Interviewer: What surface does this minibinder cover on its target, a DUF2163 domain-containing protein from Alphaproteobacteria?

Designer: It lies across an alanine-rich helical stretch and the neighboring strands and loops, which carry aromatic and charged side chains.

Interviewer: The target's sequence is: MIDDLLKAGAIARIARVGYAPFEGDDPIEITFANGAVFNIDIGFEGATDIVVREGTLLEAAYGHLRVEEPAAFAAIERNWSSEDIDLPWLVGGQLTNPRRLAMTNPYRVDVGYVFEVNGRQFALFGEADFITANELGDEENEALRVEIGAPYSAA

The 69-residue starting binder is: RRSRTIRPGEGRLVVSKLNDDGIITEARTYPPDDPDFSYDELQRDAPNYILLQRDPELGRWSVVDIRRN

Predicted structure:
Amino acid sequence: MIDDLLKAGAIARIARVGYAPFEGDDPIEITFANGAVFNIDIGFEGATDIVVREGTLLEAAYGHLRVEEPAAFAAIERNWSSEDIDLPWLVGGQLTNPRRLAMTNPYRVDVGYVFEVNGRQFALFGEADFITANELGDEENEALRVEIGAPYSAA
Amino acid sequence: RRSRTIRPGEGRLVVSKLNDDGIITEARTYPPDDPDFSYDELQRDAPNYILLQRDPELGRWSVVDIRRN
């Protein structure tokens, strides 16, 4: 879960990654200065939350296909893309003070997290088939179906 | 060649259409059991494609079908 993100130290890079970049359902990789990599993907079907896993997305979500379906894996790898997210203020900062983000539609469900990074709020949450990774307090606040919940604590 | 079966009520689908050079030119995600998705239509209209279904418990993608003609 996100506990490992909180321990990873300084952020070095954040990027959208995937093999089919024509859709808006592109997962995210965060790379830390110590070399740790985590991938963030759409969670349960109905896209009510995000999932954080250790490693690259290619390995976590598709790595098993290297043996099981090598032709499919080759096509995925050939079409793989990685595109930096333009949030330079995150670099060198640490993810701290996580809080849950939720939406109501029609029921209240958790959709992600907001973190404090370098004194600013970084929101990471899913909505249907898209992951938002951006500073919270601009357009996301104004267009909100997203509300900030209690401080996160490991369950 | 083996075909896998779409698992009803399971994870979402991703359809990726490829050109003759193996480059993905179109991709679309469908929720589970989306009536807008038609496997028969895909097979009729796309000579090259990858059809994946997500396993939401494992967070991995299974190949339902891959076609290269």

What kind of evidence do we have?

Designer: Every structure and binding effect here is predicted by computation, with nothing measured in a laboratory. Each design is built on the running best and compared with it.

Interviewer: Take R7L, T25V and R54E. What do the original residues touch?

Designer: Binder Arg54, on strand 3, forms a salt bridge with target Asp41 and hydrogen bonds to the backbone of Ile42 and Gly43. Binder Arg7 and Thr25 have no lasting contacts. Predicted binding is weaker, and no reliable pose emerges. A glutamate facing an aspartate and backbone oxygens may be repelled, though that swap isn't isolated.

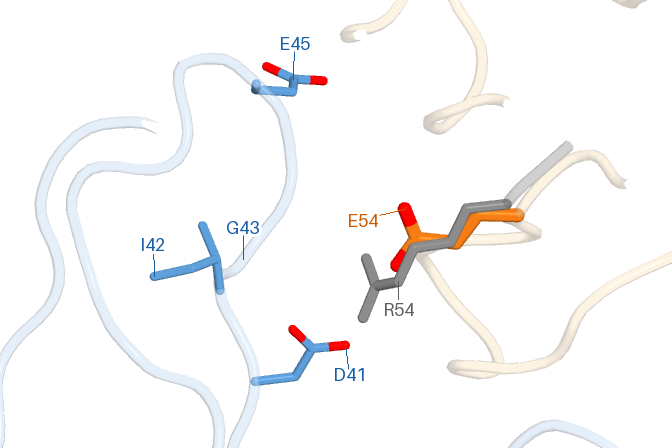
R54E beside target Asp41, Ile42, Gly43 and Glu45, with the old side chain gray, the new one orange and target residues blue. In every panel, a dashed line is a polar contact in that particular model; only those that persist from model to model count as bonds in the text.

Interviewer: What about G11N, R12Y and T29H?

Designer: The binder's loop residue Arg12 pairs with target Asp25 and Glu45, while its Gly11 and Thr29 graze target Glu45 and Glu23, respectively. The calculation disfavors this design and cannot place it with confidence. Removing a positive charge from an acidic patch is one plausible cost.

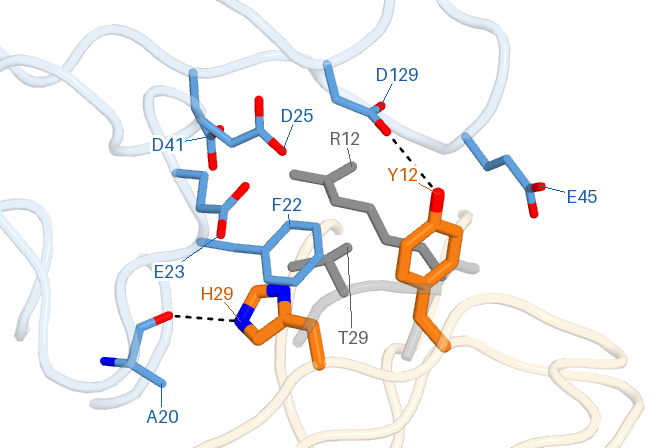
R12Y and T29H, with target residues including Glu23, Asp25 and Glu45.

Interviewer: And R2S alone?

Designer: Arg2, in the binder's opening loop, has no steady partner. Predicted binding is about the same. Serine finds no partner either, which probably explains it, and the start remains the running best.

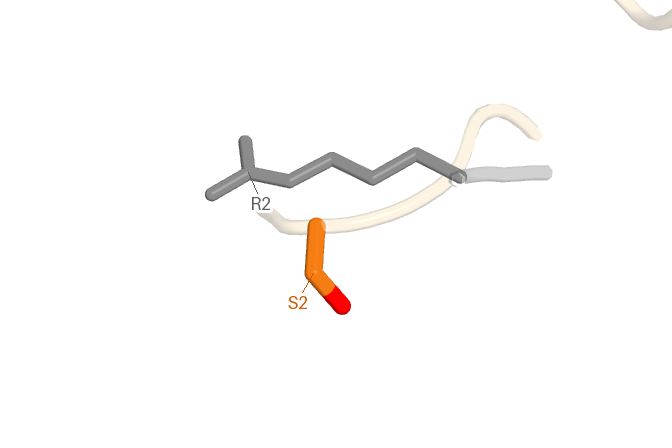
R2S, with the old binder laid onto the new pose and no target residue close enough to draw.

Interviewer: How do E10D, D21G and R60Y fare?

Designer: Binder Glu10 brushes target Glu45, binder Asp21 has a backbone hydrogen bond with target Arg78, and binder Arg60 rests on target His64. The design is predicted to bind worse. Its placement is uncertain, so contacts can't tell us which swap matters.

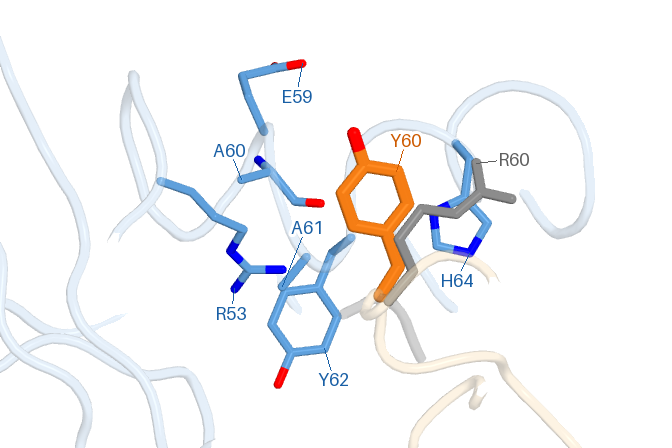
R60Y laid onto the earlier pose, near target Ala61, Tyr62 and His64.

Interviewer: What happens with E26L, R28M and I50Y?

Designer: Glu26 and Arg28, on binder strand 2, make no consistent contact, and Ile50 on strand 3 just reaches target Ala75. Predicted binding is much weaker, with no dependable pose. The swaps might disturb the binder's own sheet, but the cause is unresolved.

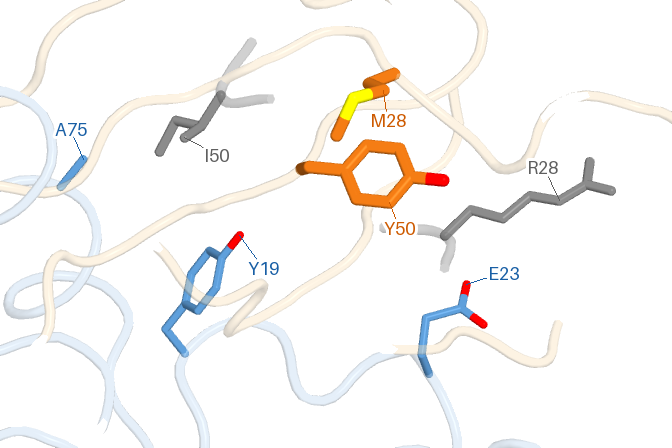
I50Y and R28M laid onto the earlier pose, with target Tyr19, Glu23 and Ala75.

Interviewer: What does S16L do by itself?

Designer: Ser16, on binder strand 1, lies against target Tyr19 and hydrogen bonds to it. This design is predicted to bind far more tightly and becomes the running best. Leucine gives up the hydrogen bond but stays against the ring, suggesting that a larger nonpolar surface is worth more here. Elsewhere, binder Ile50 settles onto target Ala72, while binder Leu52 leaves Tyr19 and binder Gly59 loses its backbone bond with target Arg53.

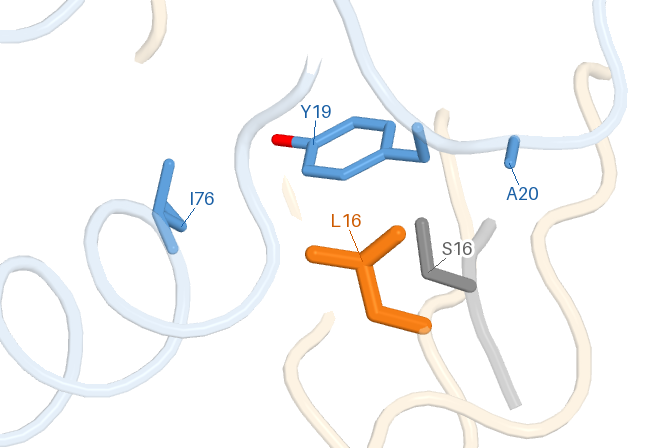
S16L beside target Tyr19, Ala20 and Ile76.

Interviewer: With Leu16 carried forward, what about A27S, I50R and V63L?

Designer: Binder Ala27 sits against target Tyr19, Ile50 against target Ala72, and Val63 against target Leu65 and Glu69. The calculation strongly disfavors the combination and gives no trustworthy pose. Making nonpolar contact residues polar or charged could be costly, as could fitting a longer side chain against the helix.

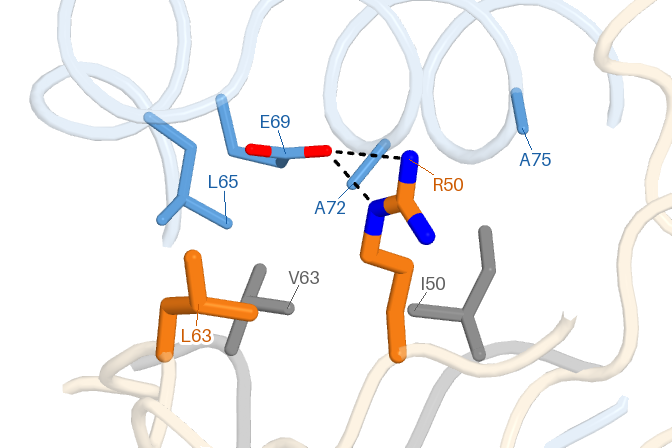
V63L and I50R, with target Leu65, Glu69, Ala72 and Ala75.

Interviewer: And G11M, A27R and R54Q?

Designer: Binder Gly11 skims target Glu45, and Ala27 meets target Tyr19. Binder Arg54 now bridges to both Asp41 and Glu45 on the target, though it lies near the like-charged Arg53. The design is predicted to bind far more weakly. Met11 finds no partner, Gln54 scarcely reaches Asp41, and binder Arg12 and Pro32 lose contacts with Glu45. Arg27 stays on Tyr19 and gains salt bridges to target Asp25 and Asp26, which apparently don't offset the loosening around Glu45.

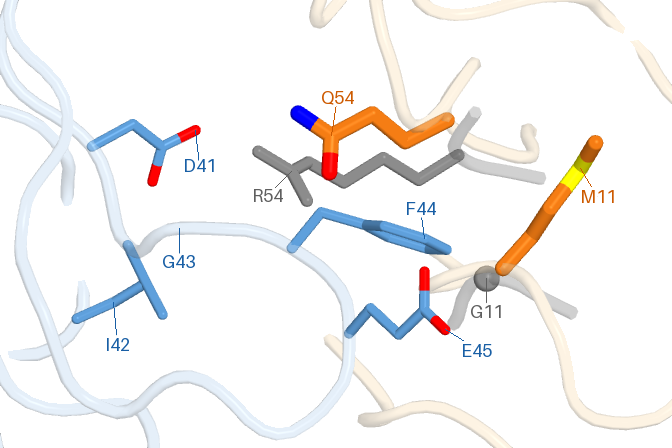
R54Q and G11M beside the target stretch from Asp41 to Glu45.

Interviewer: Consider I24N, R54Y and R60H.

Designer: The binder's loop residue Ile24 lies against target Tyr19 and Asn79, with a backbone hydrogen bond to the latter. Arg54 holds the target's acidic patch, and Arg60 leans on target His64. Predicted binding is much weaker, and the pose is unresolved. Disturbing these separate contact regions together may be more than the interface can absorb.

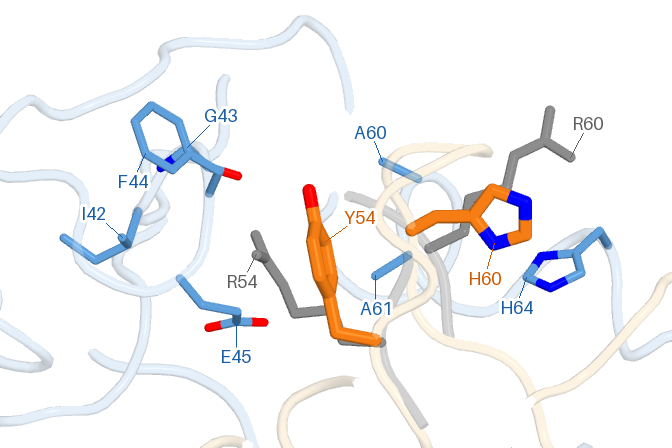
R54Y and R60H laid onto the earlier pose, near target Phe44, Glu45 and His64.

Interviewer: What of V14Q, L58T and S62D?

Designer: In the running best, Val14 on strand 1 and Ser62 on strand 4 have no stable contacts, and Leu58 only grazes target Arg53. The calculation favors this design, making it the new running best. Gln14 hydrogen bonds to target Tyr19 and Tyr62, and Asp62 to target His64, despite the target's Glu68 nearby. Thr58 brushes target Phe44 and Arg53, and Leu16 now also reaches target Ile76. These additions plausibly outweigh the contacts that binder Arg12 and Pro32 lose with Glu45, so that loss alone needn't be decisive.

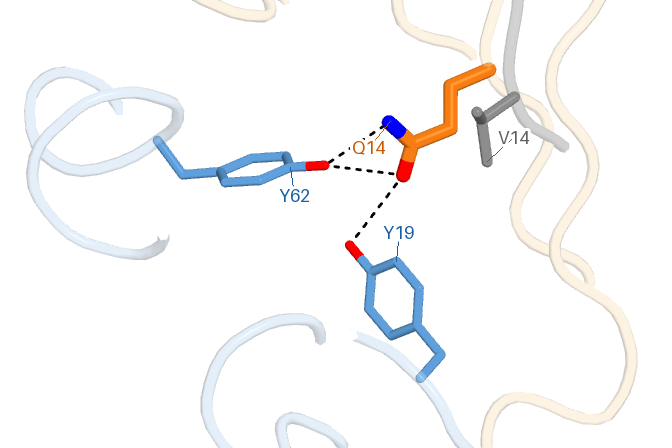
V14Q with target Tyr19 and Tyr62.

Interviewer: From there, what about R2S, R54Q and R68L?

Designer: Binder Arg2 lightly touches target Glu69, and binder Arg68 has no regular partner. Arg54 bonds to target Asp41, Ile42 and Gly43, and lies on Phe44, close to Arg53. This design is predicted to bind better and takes over as the running best. Gln54 keeps only the Phe44 contact. Leu68 meets target Ala71, binder Ile66 settles on Ala71 and Ala72, and binder Thr58 gains a backbone bond with Arg53. Covering the alanines and easing repulsion near Arg53 may both help. R54Q also appears in a strongly disfavored design, so the accompanying changes seem to matter.

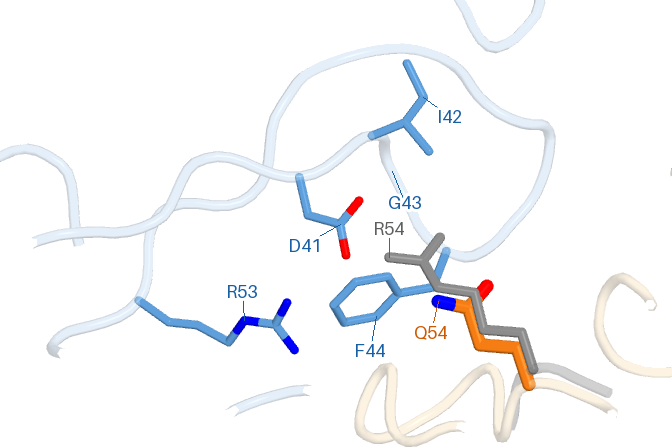
R54Q among target Asp41, Ile42, Gly43, Phe44 and Arg53.

Interviewer: How about R1S, T5K and I66L?

Designer: Binder Arg1 skims target Glu69, binder Thr5 has no persistent contact, and Ile66 on strand 4 covers those target alanines. Predicted binding is weaker. None of the new residues holds a contact, although binder Arg12 gains a salt bridge with target Asp41. Leucine branches farther from the backbone than isoleucine and may fit this shallow surface less well.

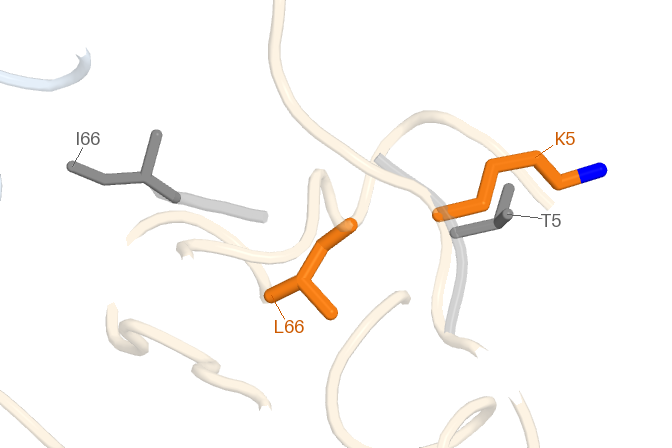
I66L and T5K, with the old binder laid onto the new pose and no target residue close enough to draw.

Interviewer: And I66V alone?

Designer: This shortens the same isoleucine over target Ala71 and Ala72. Predicted binding is essentially unchanged, so Ile66 stays. Valine only brushes target Glu69 and Ala72, which suggests that close packing here isn't essential. Its branching near the backbone, shared with isoleucine and well suited to strands, may matter more.

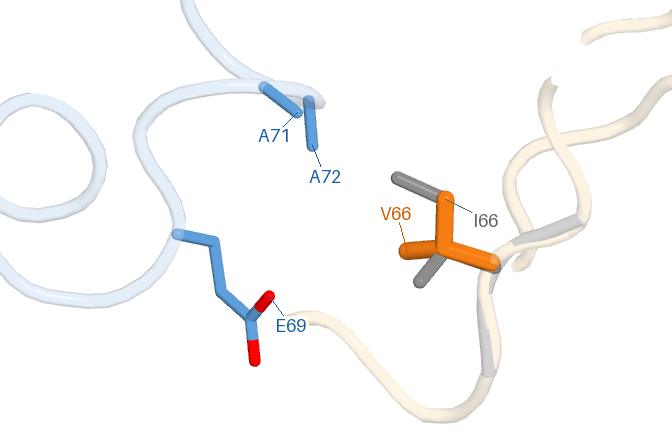
I66V beside target Glu69, Ala71 and Ala72.

Interviewer: What does R4H change?

Designer: Binder Arg4 forms a salt bridge with target Glu68. The calculation has no real preference, and the swap isn't kept. Histidine makes no lasting contact, so the bridge seems to contribute little, as is common for charge pairs exposed to water.

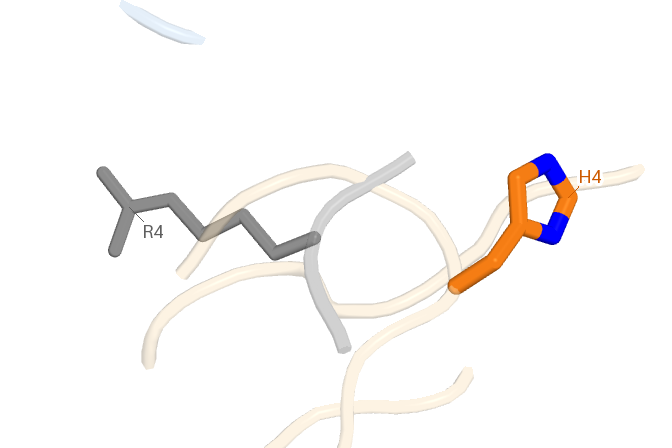
R4H, with the old binder laid onto the new pose and no target residue within drawing range.

Interviewer: Take I50Y, L52V and D62T.

Designer: Binder Ile50 rests on target Ala72, Leu52 rests on target Tyr62, and Asp62 hydrogen bonds to target His64. The design is predicted to bind more weakly. Tyr50 spans target Ala72 and Ala75, but Val52 loses its contact and Thr62 only grazes His64 and Leu65. Among other shifts, binder Gln14 loses its bond to target Tyr19. The losses at binder positions 52 and 62 may outweigh the tyrosine's wider reach.

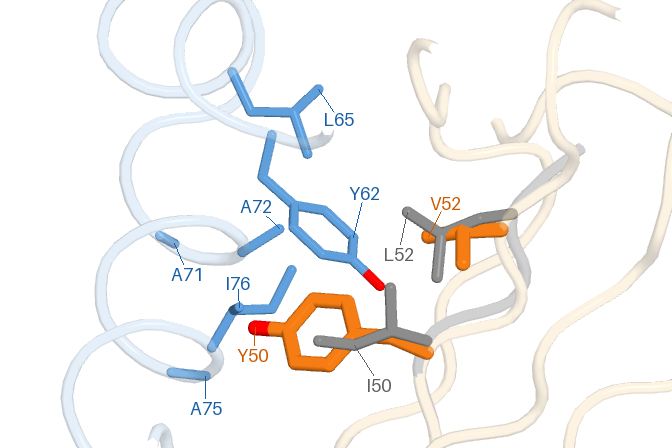
I50Y and L52V, with target residues including Tyr62, Ala72 and Ala75.

Interviewer: What about R1S, R7K and W61Y?

Designer: Binder Arg1 just reaches target Glu69, and binder Arg7 has no fixed partner. Trp61, on strand 4, lies against target Tyr62 and makes backbone hydrogen bonds with Ala61 and His64. The design is predicted to bind about equally well, leaving the running best in place. Tyr61 preserves all of the tryptophan's contacts, probably because the bonds use the backbone and a smaller ring suffices.

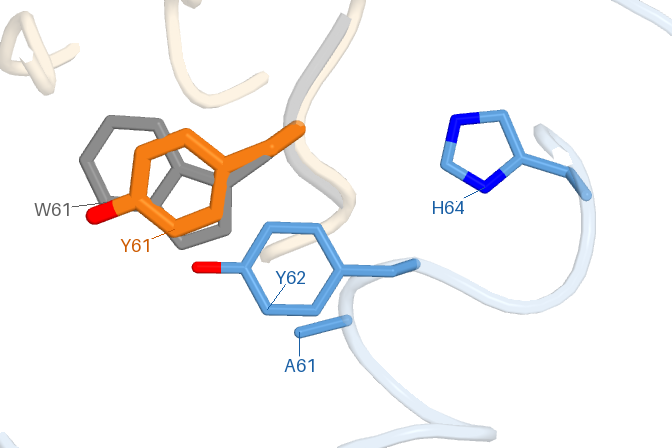
W61Y beside target Ala61, Tyr62 and His64.

Interviewer: And L52M?

Designer: Leu52, on binder strand 3, sits against target Tyr62. Predicted binding hardly moves, and leucine stays. Methionine keeps that contact and reaches target Ile76, while binder Arg4 and Gln14 lose their bonds to target Glu68 and Tyr19, respectively. The gain and losses may roughly cancel.

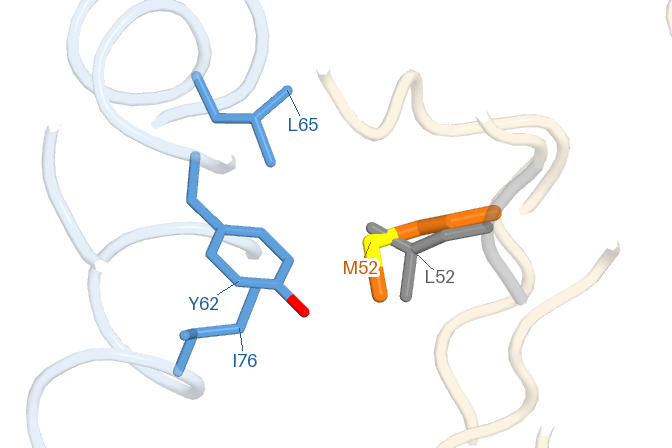
L52M with target Tyr62, Leu65 and Ile76.

Interviewer: How do L16Y, I24E and R60V fare?

Designer: Binder Leu16 touches target Tyr19 and Ile76, Ile24 touches target Tyr19 and Asn79, and Arg60 touches target His64. The combination is disfavored by the calculation. Tyr16 stays on Tyr19 and hydrogen bonds to target Tyr62 but loses Ile76. Glu24 and Val60 keep their predecessors' contacts, while binder Thr58 loses its bond with target Arg53. Added polarity at positions 16 and 24 may suit this patch poorly, though neither swap is isolated.

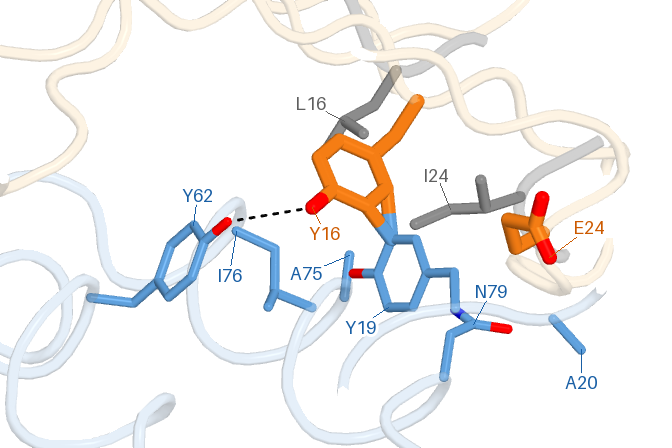
I24E and L16Y, with target residues including Tyr19, Tyr62, Ile76 and Asn79.

Interviewer: Which design ranks highest overall?

Designer: The one carrying R2S, V14Q, S16L, R54Q, L58T, S62D and R68L. It has a confidently modelled interface and is predicted to bind far better than the start. Its sequence is: RSSRTIRPGEGRLQVLKLNDDGIITEARTYPPDDPDFSYDELQRDAPNYILLQQDPETGRWDVVDIRLN

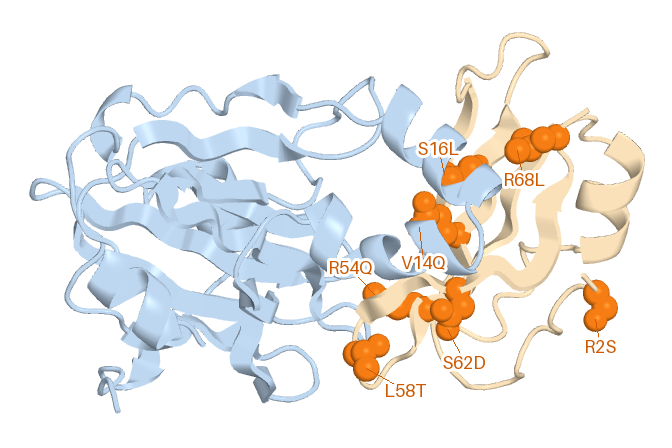
The final complex, with the target pale blue, the binder pale orange and side chains that differ from the start as orange spheres.

Interviewer: So what does this target want from a binder?

Designer: The predictions most clearly favor leucine at binder position 16, against target Tyr19 and Ile76. Binder Ile24 and Ala27 add nonpolar cover on Tyr19, while Gln14 offers hydrogen bonds to it and to target Tyr62.

Along the target's helices, the favored binder has nonpolar side chains at positions 50, 63 and 68, leucine or methionine at 52, and isoleucine or valine at 66. Position 61 takes tryptophan or tyrosine with its backbone bonds intact, and aspartate at 62 bonds to target His64. Position 54 can hold arginine or, with suitable accompanying swaps, glutamine. The binder's Arg2 and Arg4 appear dispensable.

The warnings come from combined swaps, so they are less certain. The predictions favor avoiding an acid at 54, charged or polar replacements at 24 and 27, arginine at 50, a shortened side chain at 52, leucine at 66, and the loss of binder Arg12 beside the target's acidic loops.